# Shaping an antibody against a DUF3489 domain

A glutamate on one of the target's helices stood out at this site, with heavy-chain arginines and aliphatic side chains gathered around it in the starting model. The target was a DUF3489 domain-containing protein from Alphaproteobacteria, and the binder was an antibody Fv. All structures and outcomes here were computed, and no affinity was measured.

Target: MSTTESTSSVRPKPSSKLGIVLALLEKPQGASLAELVEVTGWLPHTTRAALTSLRKRGCAVVSEKAEGGGASVYRVRAEAA

Starting Fv: VH: QVQLVQSGAEVKKPGSSVKVSCKASGGSVSDFRVSWVRQAPGQGLEWMGWIRNRLELENYAQKFQGRVIITADESSNTAYMELNSLKSEDTAVYYCAKGLFNNNDNDDSVVYLSPDIWGQGTMVTVSS VL: DIVLTQTPLSLPVSLGDQASISCRSSQSLDDDDELTNMHWYLQKPGQSPKLLIYKVSNRASGVPDRFSGSGSGTDFTLKISRVEAEDLGVYFCSQIFGLNQQTFGAGTKLELK

Co-folded model of the target and the binder:
């Protein structure tokens, strides 16, 4: 009875929009919300919901304010402690 | 404001390759989508592909997959489109275009993918 | 793949006429989760295309208010309330779908009778 645990962290398909978002967030530079909207074509609220979906899948999605008060940059931090 | 200036006209033989340049000013080529669109004489517009250099993403229309290579060089602020194995039906004007602009949405800058700034075009003629 | 069908392909007008150009999409462009990426361009002879209308109905900077866009679902329209000489040329509708693939309609040539 352990199959339920394995599905909670299923990685999205690389060719899907959610998979593309995850791949961008895994890069050292991350991505801003505007950049995620650009690559998916999703509305901003849909894009934010996708970040929540990635968190529910076990990705450590974090955001950092850019220096000088620019747009926040999102990324996936390597393995949470 | 971003401006795009393309390289000059070229005459090529079938089977050869062409590499068209698209130099940006007023912004970094790595900060926006560069799309390539061609237009055969008397014909409509045909999308070829795009690059989003800083995001390390690119995409090509299926028709051109395997023949087109789109690149960008941040140091020269120039994007390139290379089309290989040229045929006479590749005779066209080739445009680069900036595919990203802000929306007037109050909440965020909403980016639209439609090209809003176009280069002047580069005529490529493929003839024996 | 989304196919855009423009009608008419040629639209002869007199100056001062109202003109209307249709663009029909093979699939609905309405979606609660995505931007509606339907756009209109004008290409004058010997020039690059110029963005007129983005996101169905928004005029690009510098575009006169005699141009208007409308539509939803599969049916989209560009209207010119009073055609001027500078409006002559070929009008293209365009959309972006899937993983940012772009397509164009075949174009409508607005020309003098």
């Amino acid at each position: 009875m352990s199959t339920t645990e394995s599905t909670s962290s299923v990685r999205p398909k690389p060719s899907s929009k959610l998979g593309i978002v995850l791949a961008l967030l895994e890069k050292p530079q991350g991505a801003s919300l505007a950049e995620l909207v650009e690559v998916t074509g999703w509305l901003p609220h849909t894009t934010r919901a996708a970040l929540t979906s990635l968190r529910k899948r076990g990705c450590a999605v974090v955001s950092e304010k850019a220096e000088g008060g620019g747009a926040s940059v999102y990324r996936v931090r390597a393995e949470a402690a | 404001q971003v401006q795009l200036v393309q390289s000059g006209a070229e005459v090529k033989k079938p089977g050869s390759s062409v590499k068209v340049s698209c130099k940006a000013s007023g912004g970094s080529v790595s900060d926006f989508r560069v799309s390539w669109v061609r237009q055969a004489p008397g014909q409509g517009l045909e999308w070829m592909g795009w690059i989003r250099n800083r995001l390390e993403l690119e995409n090509y229309a299926q028709k051109f997959q395997g023949r087109v290579i789109i690149t960008a060089d941040e140091s020269s602020n120039t994007a390139y489109m290379e089309l290989n194995s040229l045929k006479s039906e590749d005779t066209a004007v080739y445009y680069c275009a900036k595919g990203l602009f802000n929306n007037n949405d109050n909440d965020d800058s909403v980016v639209y993918l439609s090209p809003d700034i176009w280069g002047q075009g580069t005529m490529v003629t493929v003839s024996s | 793949d989304i196919v855009l069908t423009q009608t008419p392909l040629s639209l002869p007008v007199s100056l001062g006429d109202q003109a209307s150009i249709s663009c029909r999409s093979s699939q609905s462009l309405d979606d609660d989760d995505e931007l509606t990426n339907m756009h209109w361009y004008l290409q004058k002879p010997g020039q690059s295309p110029k963005l007129l209308i983005y996101k169905v109905s928004n005029r690009a900077s510098g575009v006169p208010d005699r141009f208007s866009g409308s539509g939803s679902g599969t049916d989209f329209t560009l209207k010119i309330s009073r055609v001027e000489a500078e409006d002559l040329g070929v009008y293209f509708c365009s959309q972006i779908f899937g993983l940012n693939q772009q397509t164009f309609g075949a174009g409508t040539k607005l020309e003098l009778k």

Numbering runs sequentially along each chain, without an antibody numbering scheme. The glutamate, target E38, formed salt bridges with heavy-chain R33 and R52, while the light chain lay along the target's G41–L43 loop. Each trial mutated the current lead and was compared with it.

## Trial 1: heavy-chain E56D

Heavy-chain E56D was predicted to be neutral for binding. The shorter acid kept this CDR-H2 position's salt bridge to target K27, so reach did not seem limiting. The starting design remained the lead.

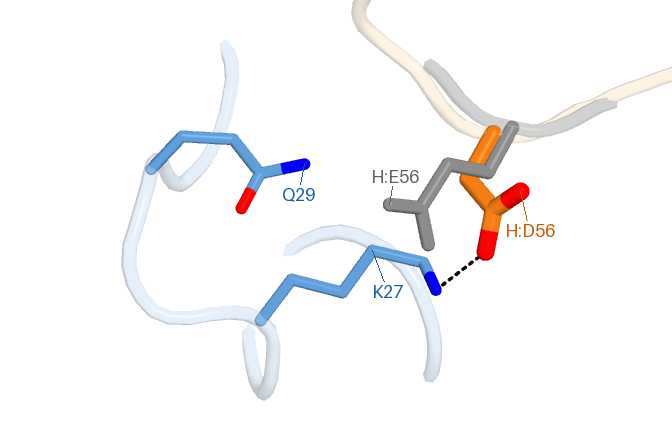
Heavy-chain E56D near target K27 and Q29, with the old side chain gray, the new one orange and target residues blue. Dashes in these pictures mark polar contacts in a single prediction; the text follows the consensus of the predictions, so the two can differ.

## Trial 2: heavy-chain L113F + light-chain N100F

Heavy-chain L113F + light-chain N100F made for a worse predicted binder and was dropped. Heavy-chain F113 lay against target E38, as the leucine had. In CDR-L3, light-chain F100 gave up a hydrogen bond to the target's V39 backbone and leaned on K17 instead. Either bulky ring could have been responsible.

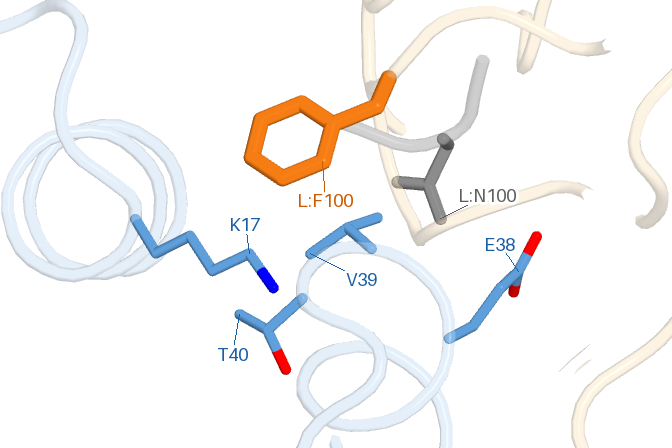
Light-chain N100F with target K17, E38, V39 and T40.

## Trial 3: heavy-chain V111W

With heavy-chain V111W, predicted affinity was neither raised nor lowered. This CDR-H3 side chain left target E38 to cover A34, V37 and P44, a reasonable surface for an indole. However, heavy-chain D108 lost its salt bridge to target R48, perhaps offsetting the gain. Valine stayed.

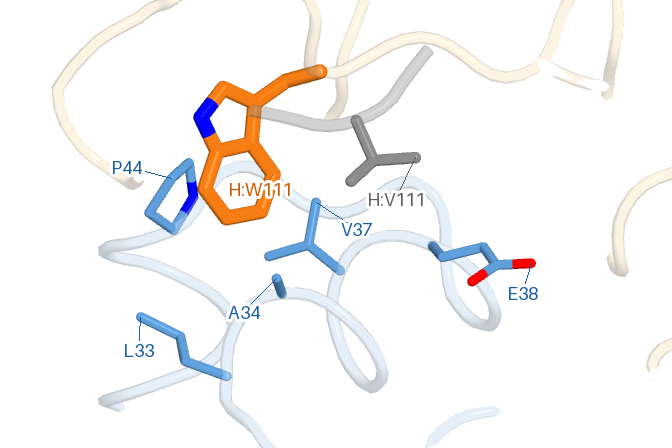
Heavy-chain V111W with target L33, A34, V37, E38 and P44.

## Trial 4: heavy-chain N104S

Where heavy-chain N104S was made, predicted affinity climbed. The asparagine had no consistent target contact, and serine only grazed target A34 and A71. Nearby, heavy-chain D107 took over the salt bridge to target R48 from D108 and settled against target P44. The benefit was probably indirect, with a smaller residue letting CDR-H3 seat differently. This became the current lead.

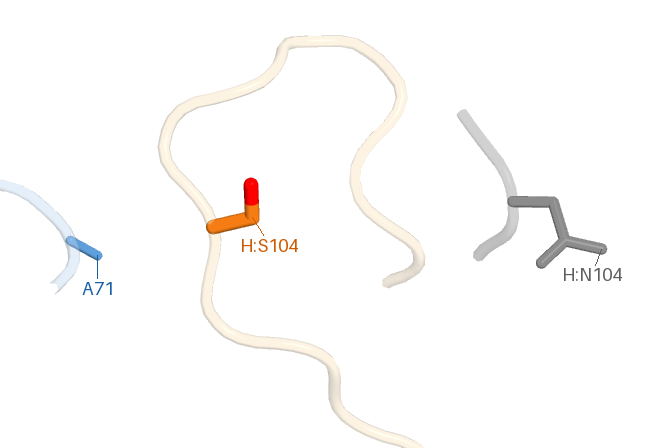
Heavy-chain N104S near target A71, with the old binder superimposed on the new pose.

## Trial 5: heavy-chain R52H + D105A + light-chain D32Q

Heavy-chain R52H + D105A + light-chain D32Q severely compromised predicted binding and was discarded. Histidine lost the arginine's salt bridges to target E35 and E38. Alanine lost the aspartate's salt bridge to target K65 and its hydrogen bonds with R48 and S72. Light-chain position 32 was peripheral before and after. The pose shifted, and this trial alone could not apportion the damage.

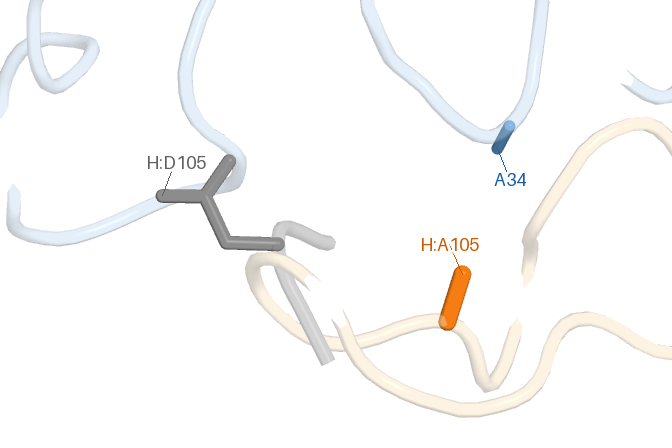
Heavy-chain D105A near target A34, with the old binder superimposed on the new pose.

## Trial 6: heavy-chain R54E + L113I

Heavy-chain R54E + L113I hurt predicted binding badly and was rejected. In the lead, heavy-chain R54 hydrogen-bonded through its backbone to target Q29, and L113 rested on target E38. The mutant could not be placed reliably. Reversing a charge near target E35 plausibly caused repulsion, although the isoleucine may also have contributed.

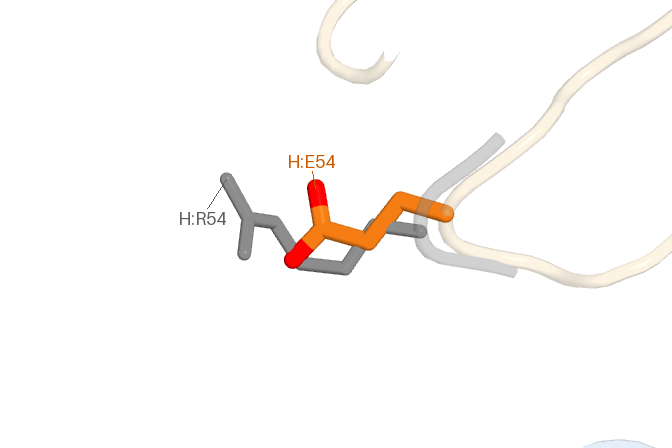
Heavy-chain R54E, with no target residue close enough to be drawn.

## Trial 7: heavy-chain L55V

Heavy-chain L55V made for a far worse predicted binder, so leucine stayed. It had lain against target E35, and with valine no trustworthy pose emerged. A shorter, beta-branched side chain may have fitted poorly or disturbed CDR-H2, but the one known contact hardly explained so large a loss.

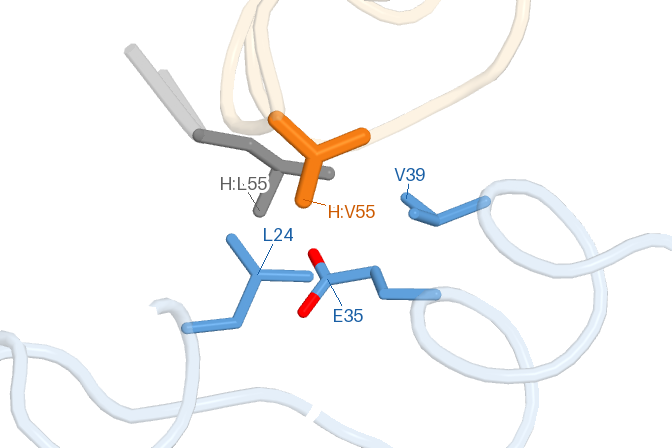
Heavy-chain L55V with target L24, E35 and V39.

## Trial 8: heavy-chain R52Q

With heavy-chain R52Q, predicted affinity was sharply lowered. Glutamine offered a hydrogen bond to target E38 in place of salt bridges to E35 and E38, and heavy-chain F101 also lost its hold on both glutamates. New contacts elsewhere in CDR-H2 did not compensate. Together with the histidine variant, this argued for a long, positively charged side chain here. Arginine was retained.

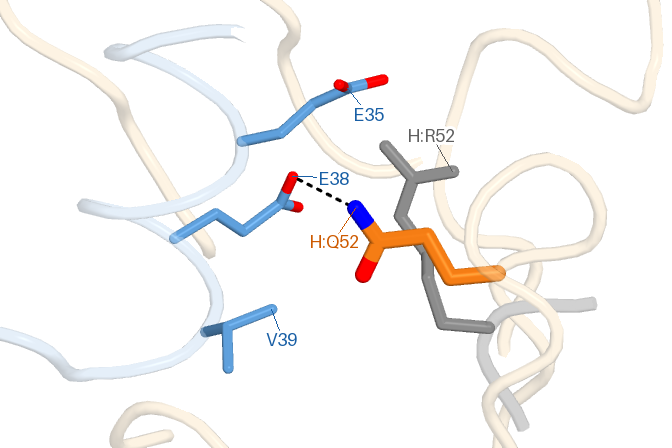
Heavy-chain R52Q with target E35, E38 and V39.

## Trial 9: heavy-chain L55I + S104E + light-chain L99F

Where heavy-chain L55I + S104E + light-chain L99F was introduced, predicted affinity fell steeply, and the lead stood. Heavy-chain I55 kept target E35 and added L24, while light-chain F99 traded target K17 for V39 and kept I20. Heavy-chain E104 found no stable partner, and its neighbours lost hydrogen bonds to target S32 and S72. Beta-branching at heavy-chain 55 was again suspect, as was enlarging 104, but neither was isolated here.

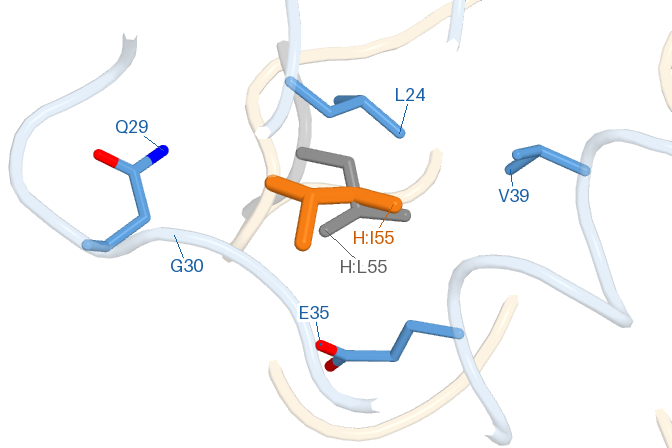
Heavy-chain L55I with target L24, Q29, G30, E35 and V39.

## Trial 10: heavy-chain E56S + N102T + light-chain E34D

Heavy-chain E56S + N102T + light-chain E34D greatly weakened predicted binding and was set aside. Serine lost the salt bridge to target K27, and threonine lost a marginal contact with target A34. Light-chain D34 still paired with target K17 but no longer lay against W42. Heavy-chain F101 also came away from target A34, E35 and E38, suggesting a wider disturbance of CDR-H3.

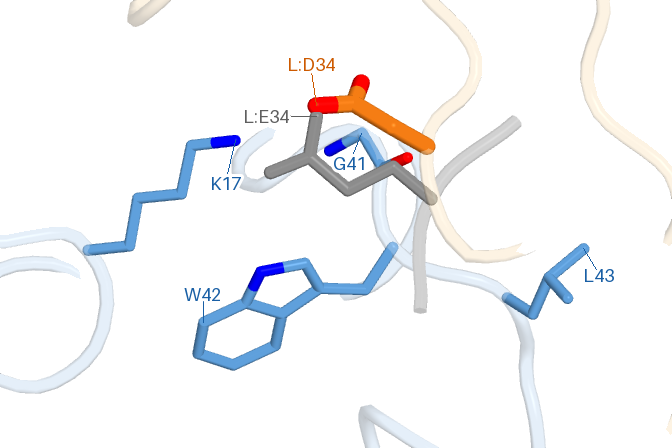
Light-chain E34D with target K17, G41, W42 and L43.

## Trial 11: heavy-chain D107E

Heavy-chain D107E was neutral for predicted binding. Glutamate kept the contact with target P44 and the salt bridge to R48, and also lay along that arginine. The flexible target side chain apparently accommodated either acid. Aspartate stayed.

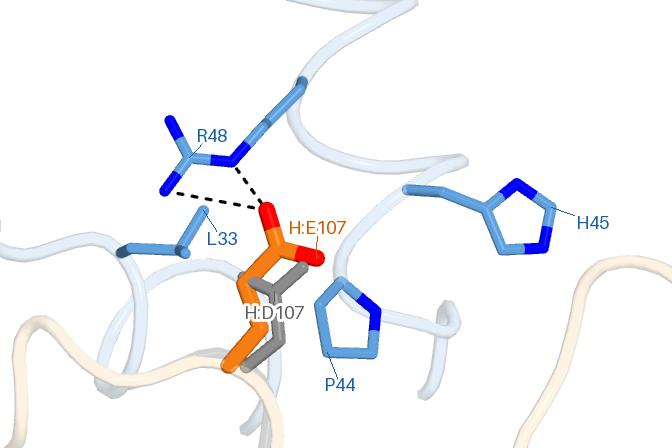
Heavy-chain D107E with target L33, P44, H45 and R48.

## Trial 12: heavy-chain E56Q + N103Y + D105M

Heavy-chain E56Q + N103Y + D105M left the predicted affinity essentially unchanged and was not adopted. Glutamine still lay against target K27, with a hydrogen bond replacing the salt bridge. Tyrosine exchanged a hydrogen bond to target S32 for nonpolar contact with A34 and P44. Methionine lost the aspartate's whole network, and heavy-chain D107 released target R48. Those polar contacts therefore looked dispensable in this setting, perhaps because the tyrosine compensated.

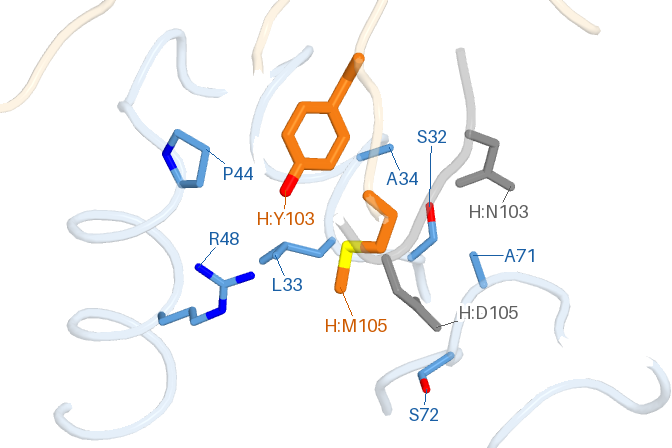
Heavy-chain D105M and N103Y with target S32, L33, A34, P44, R48, A71 and S72.

## Trial 13: heavy-chain D107Y

With heavy-chain D107Y, predicted affinity held about level. Tyrosine stayed against target P44 and hydrogen-bonded to R48 in place of the salt bridge, so a negative charge did not appear essential. The current lead was unchanged.

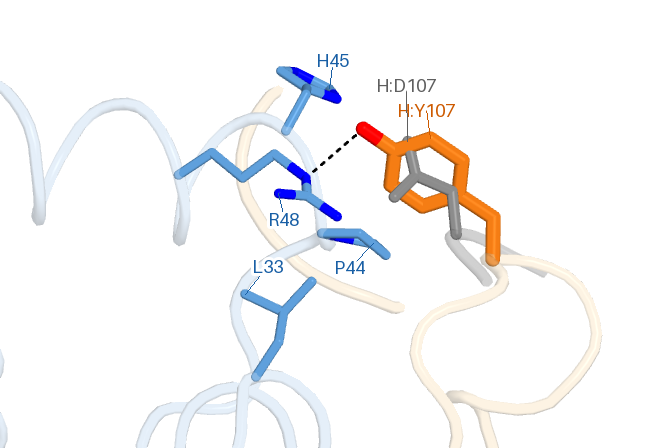
Heavy-chain D107Y with target L33, P44, H45 and R48.

## Trial 14: light-chain E34D

Where light-chain E34D was made alone, predicted affinity was preserved. The CDR-L1 salt bridge to target K17 survived, while the contact with W42 went. The loss in trial 10 thus probably came from the heavy-chain mutations or from the combination. Glutamate was kept.

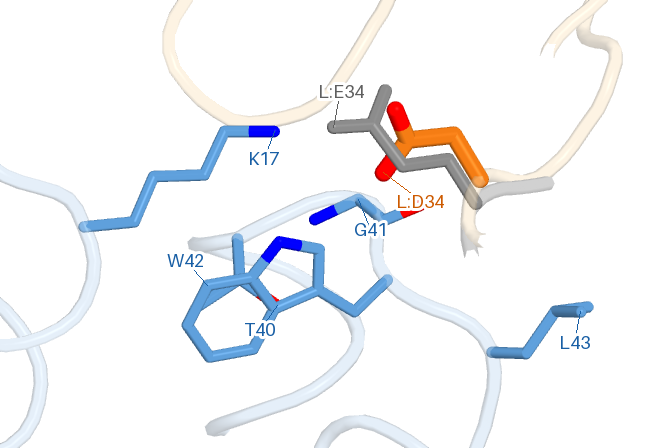
Light-chain E34D with target K17, T40, G41, W42 and L43.

## Trial 15: light-chain L35I + N100Q

Light-chain L35I + N100Q improved predicted binding and became the current lead. Isoleucine kept the backbone hydrogen bond with target G41 and the contact with L43, while its packing moved from G41 to W42. Glutamine rested against target V39 instead of hydrogen-bonding to its backbone. A closer fit along this stretch was plausible, but neither mutation could be credited alone.

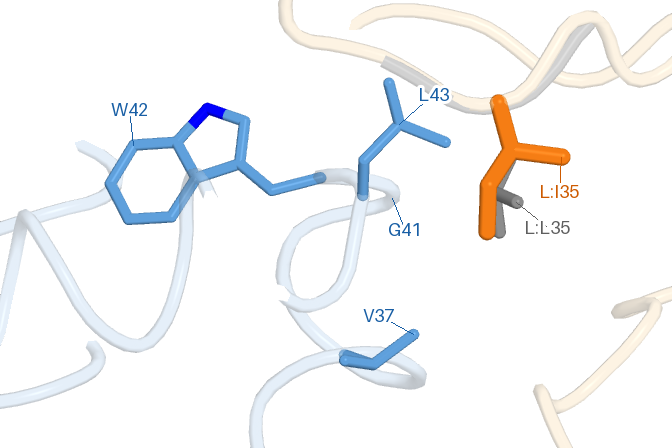
Light-chain L35I with target V37, G41, W42 and L43.

## Trial 16: heavy-chain L57F + N106D + light-chain D33N

Heavy-chain L57F + N106D + light-chain D33N helped predicted binding and was carried forward. Phenylalanine reached target I20 as well as L24 and V39, covering more of a hydrophobic patch. Light-chain N33 kept the backbone hydrogen bonds to target L43 and T46 and added a side-chain bond to T46. Heavy-chain 106 had no persistent contact in either form, while heavy-chain R54 gained hydrogen bonds to the target backbone at Q29 and G30. The individual contributions remained unresolved.

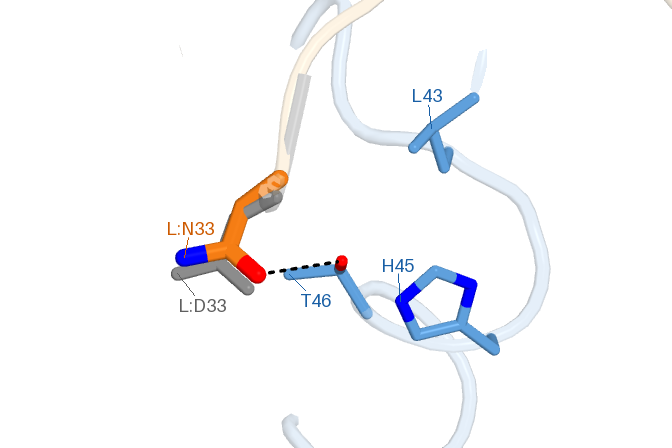
Light-chain D33N with target L43, H45 and T46.

## The resulting design

The best design carried heavy-chain L57F + N104S + N106D and light-chain D33N + L35I + N100Q. It was predicted to bind far better than the start, with a confidently modelled interface.

Final Fv: VH: QVQLVQSGAEVKKPGSSVKVSCKASGGSVSDFRVSWVRQAPGQGLEWMGWIRNRLEFENYAQKFQGRVIITADESSNTAYMELNSLKSEDTAVYYCAKGLFNNSDDDDSVVYLSPDIWGQGTMVTVSS VL: DIVLTQTPLSLPVSLGDQASISCRSSQSLDDDNEITNMHWYLQKPGQSPKLLIYKVSNRASGVPDRFSGSGSGTDFTLKISRVEAEDLGVYFCSQIFGLQQQTFGAGTKLELK

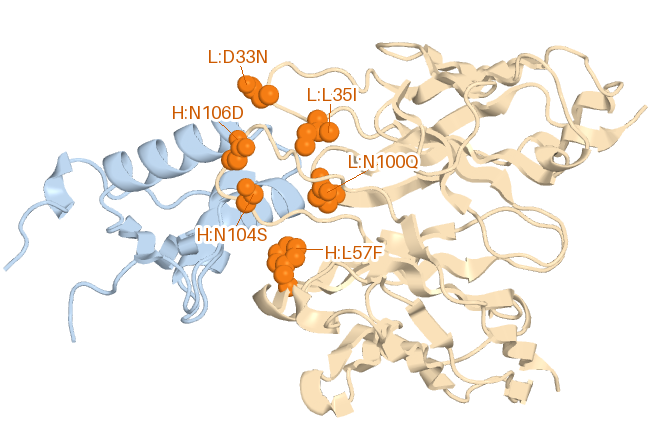
The final complex, with the target pale blue, the binder pale orange and side chains that differ from the start as orange spheres.

## What this target wants

The predictions favored positive charge facing target E35 and E38. Arginine at heavy-chain 52 had the clearest support, accompanied by R54 and the untested R33. Around them, the preferred side chains were hydrophobic: heavy-chain L55 and F101 against the same helix, and F57 over target I20, L24 and V39. A small serine was favored at heavy-chain 104.

Along the target's G41–T46 stretch, the best model used backbone hydrogen bonds from light-chain N33 and I35, with Q100 against target V39 and T40. These residues, like heavy-chain F57, were supported only in combination.

Contacts with the target's basic residues were more forgiving. Either acid served at light-chain 34 opposite target K17 and at heavy-chain 56 opposite K27, and even tyrosine served at heavy-chain 107 opposite R48.

The predictions argued most directly against neutralizing heavy-chain R52 or shortening L55 to valine. From combined mutations, they also cautioned against an acid at heavy-chain 54 or 104, and against paired phenylalanines at heavy-chain 113 and light-chain 100.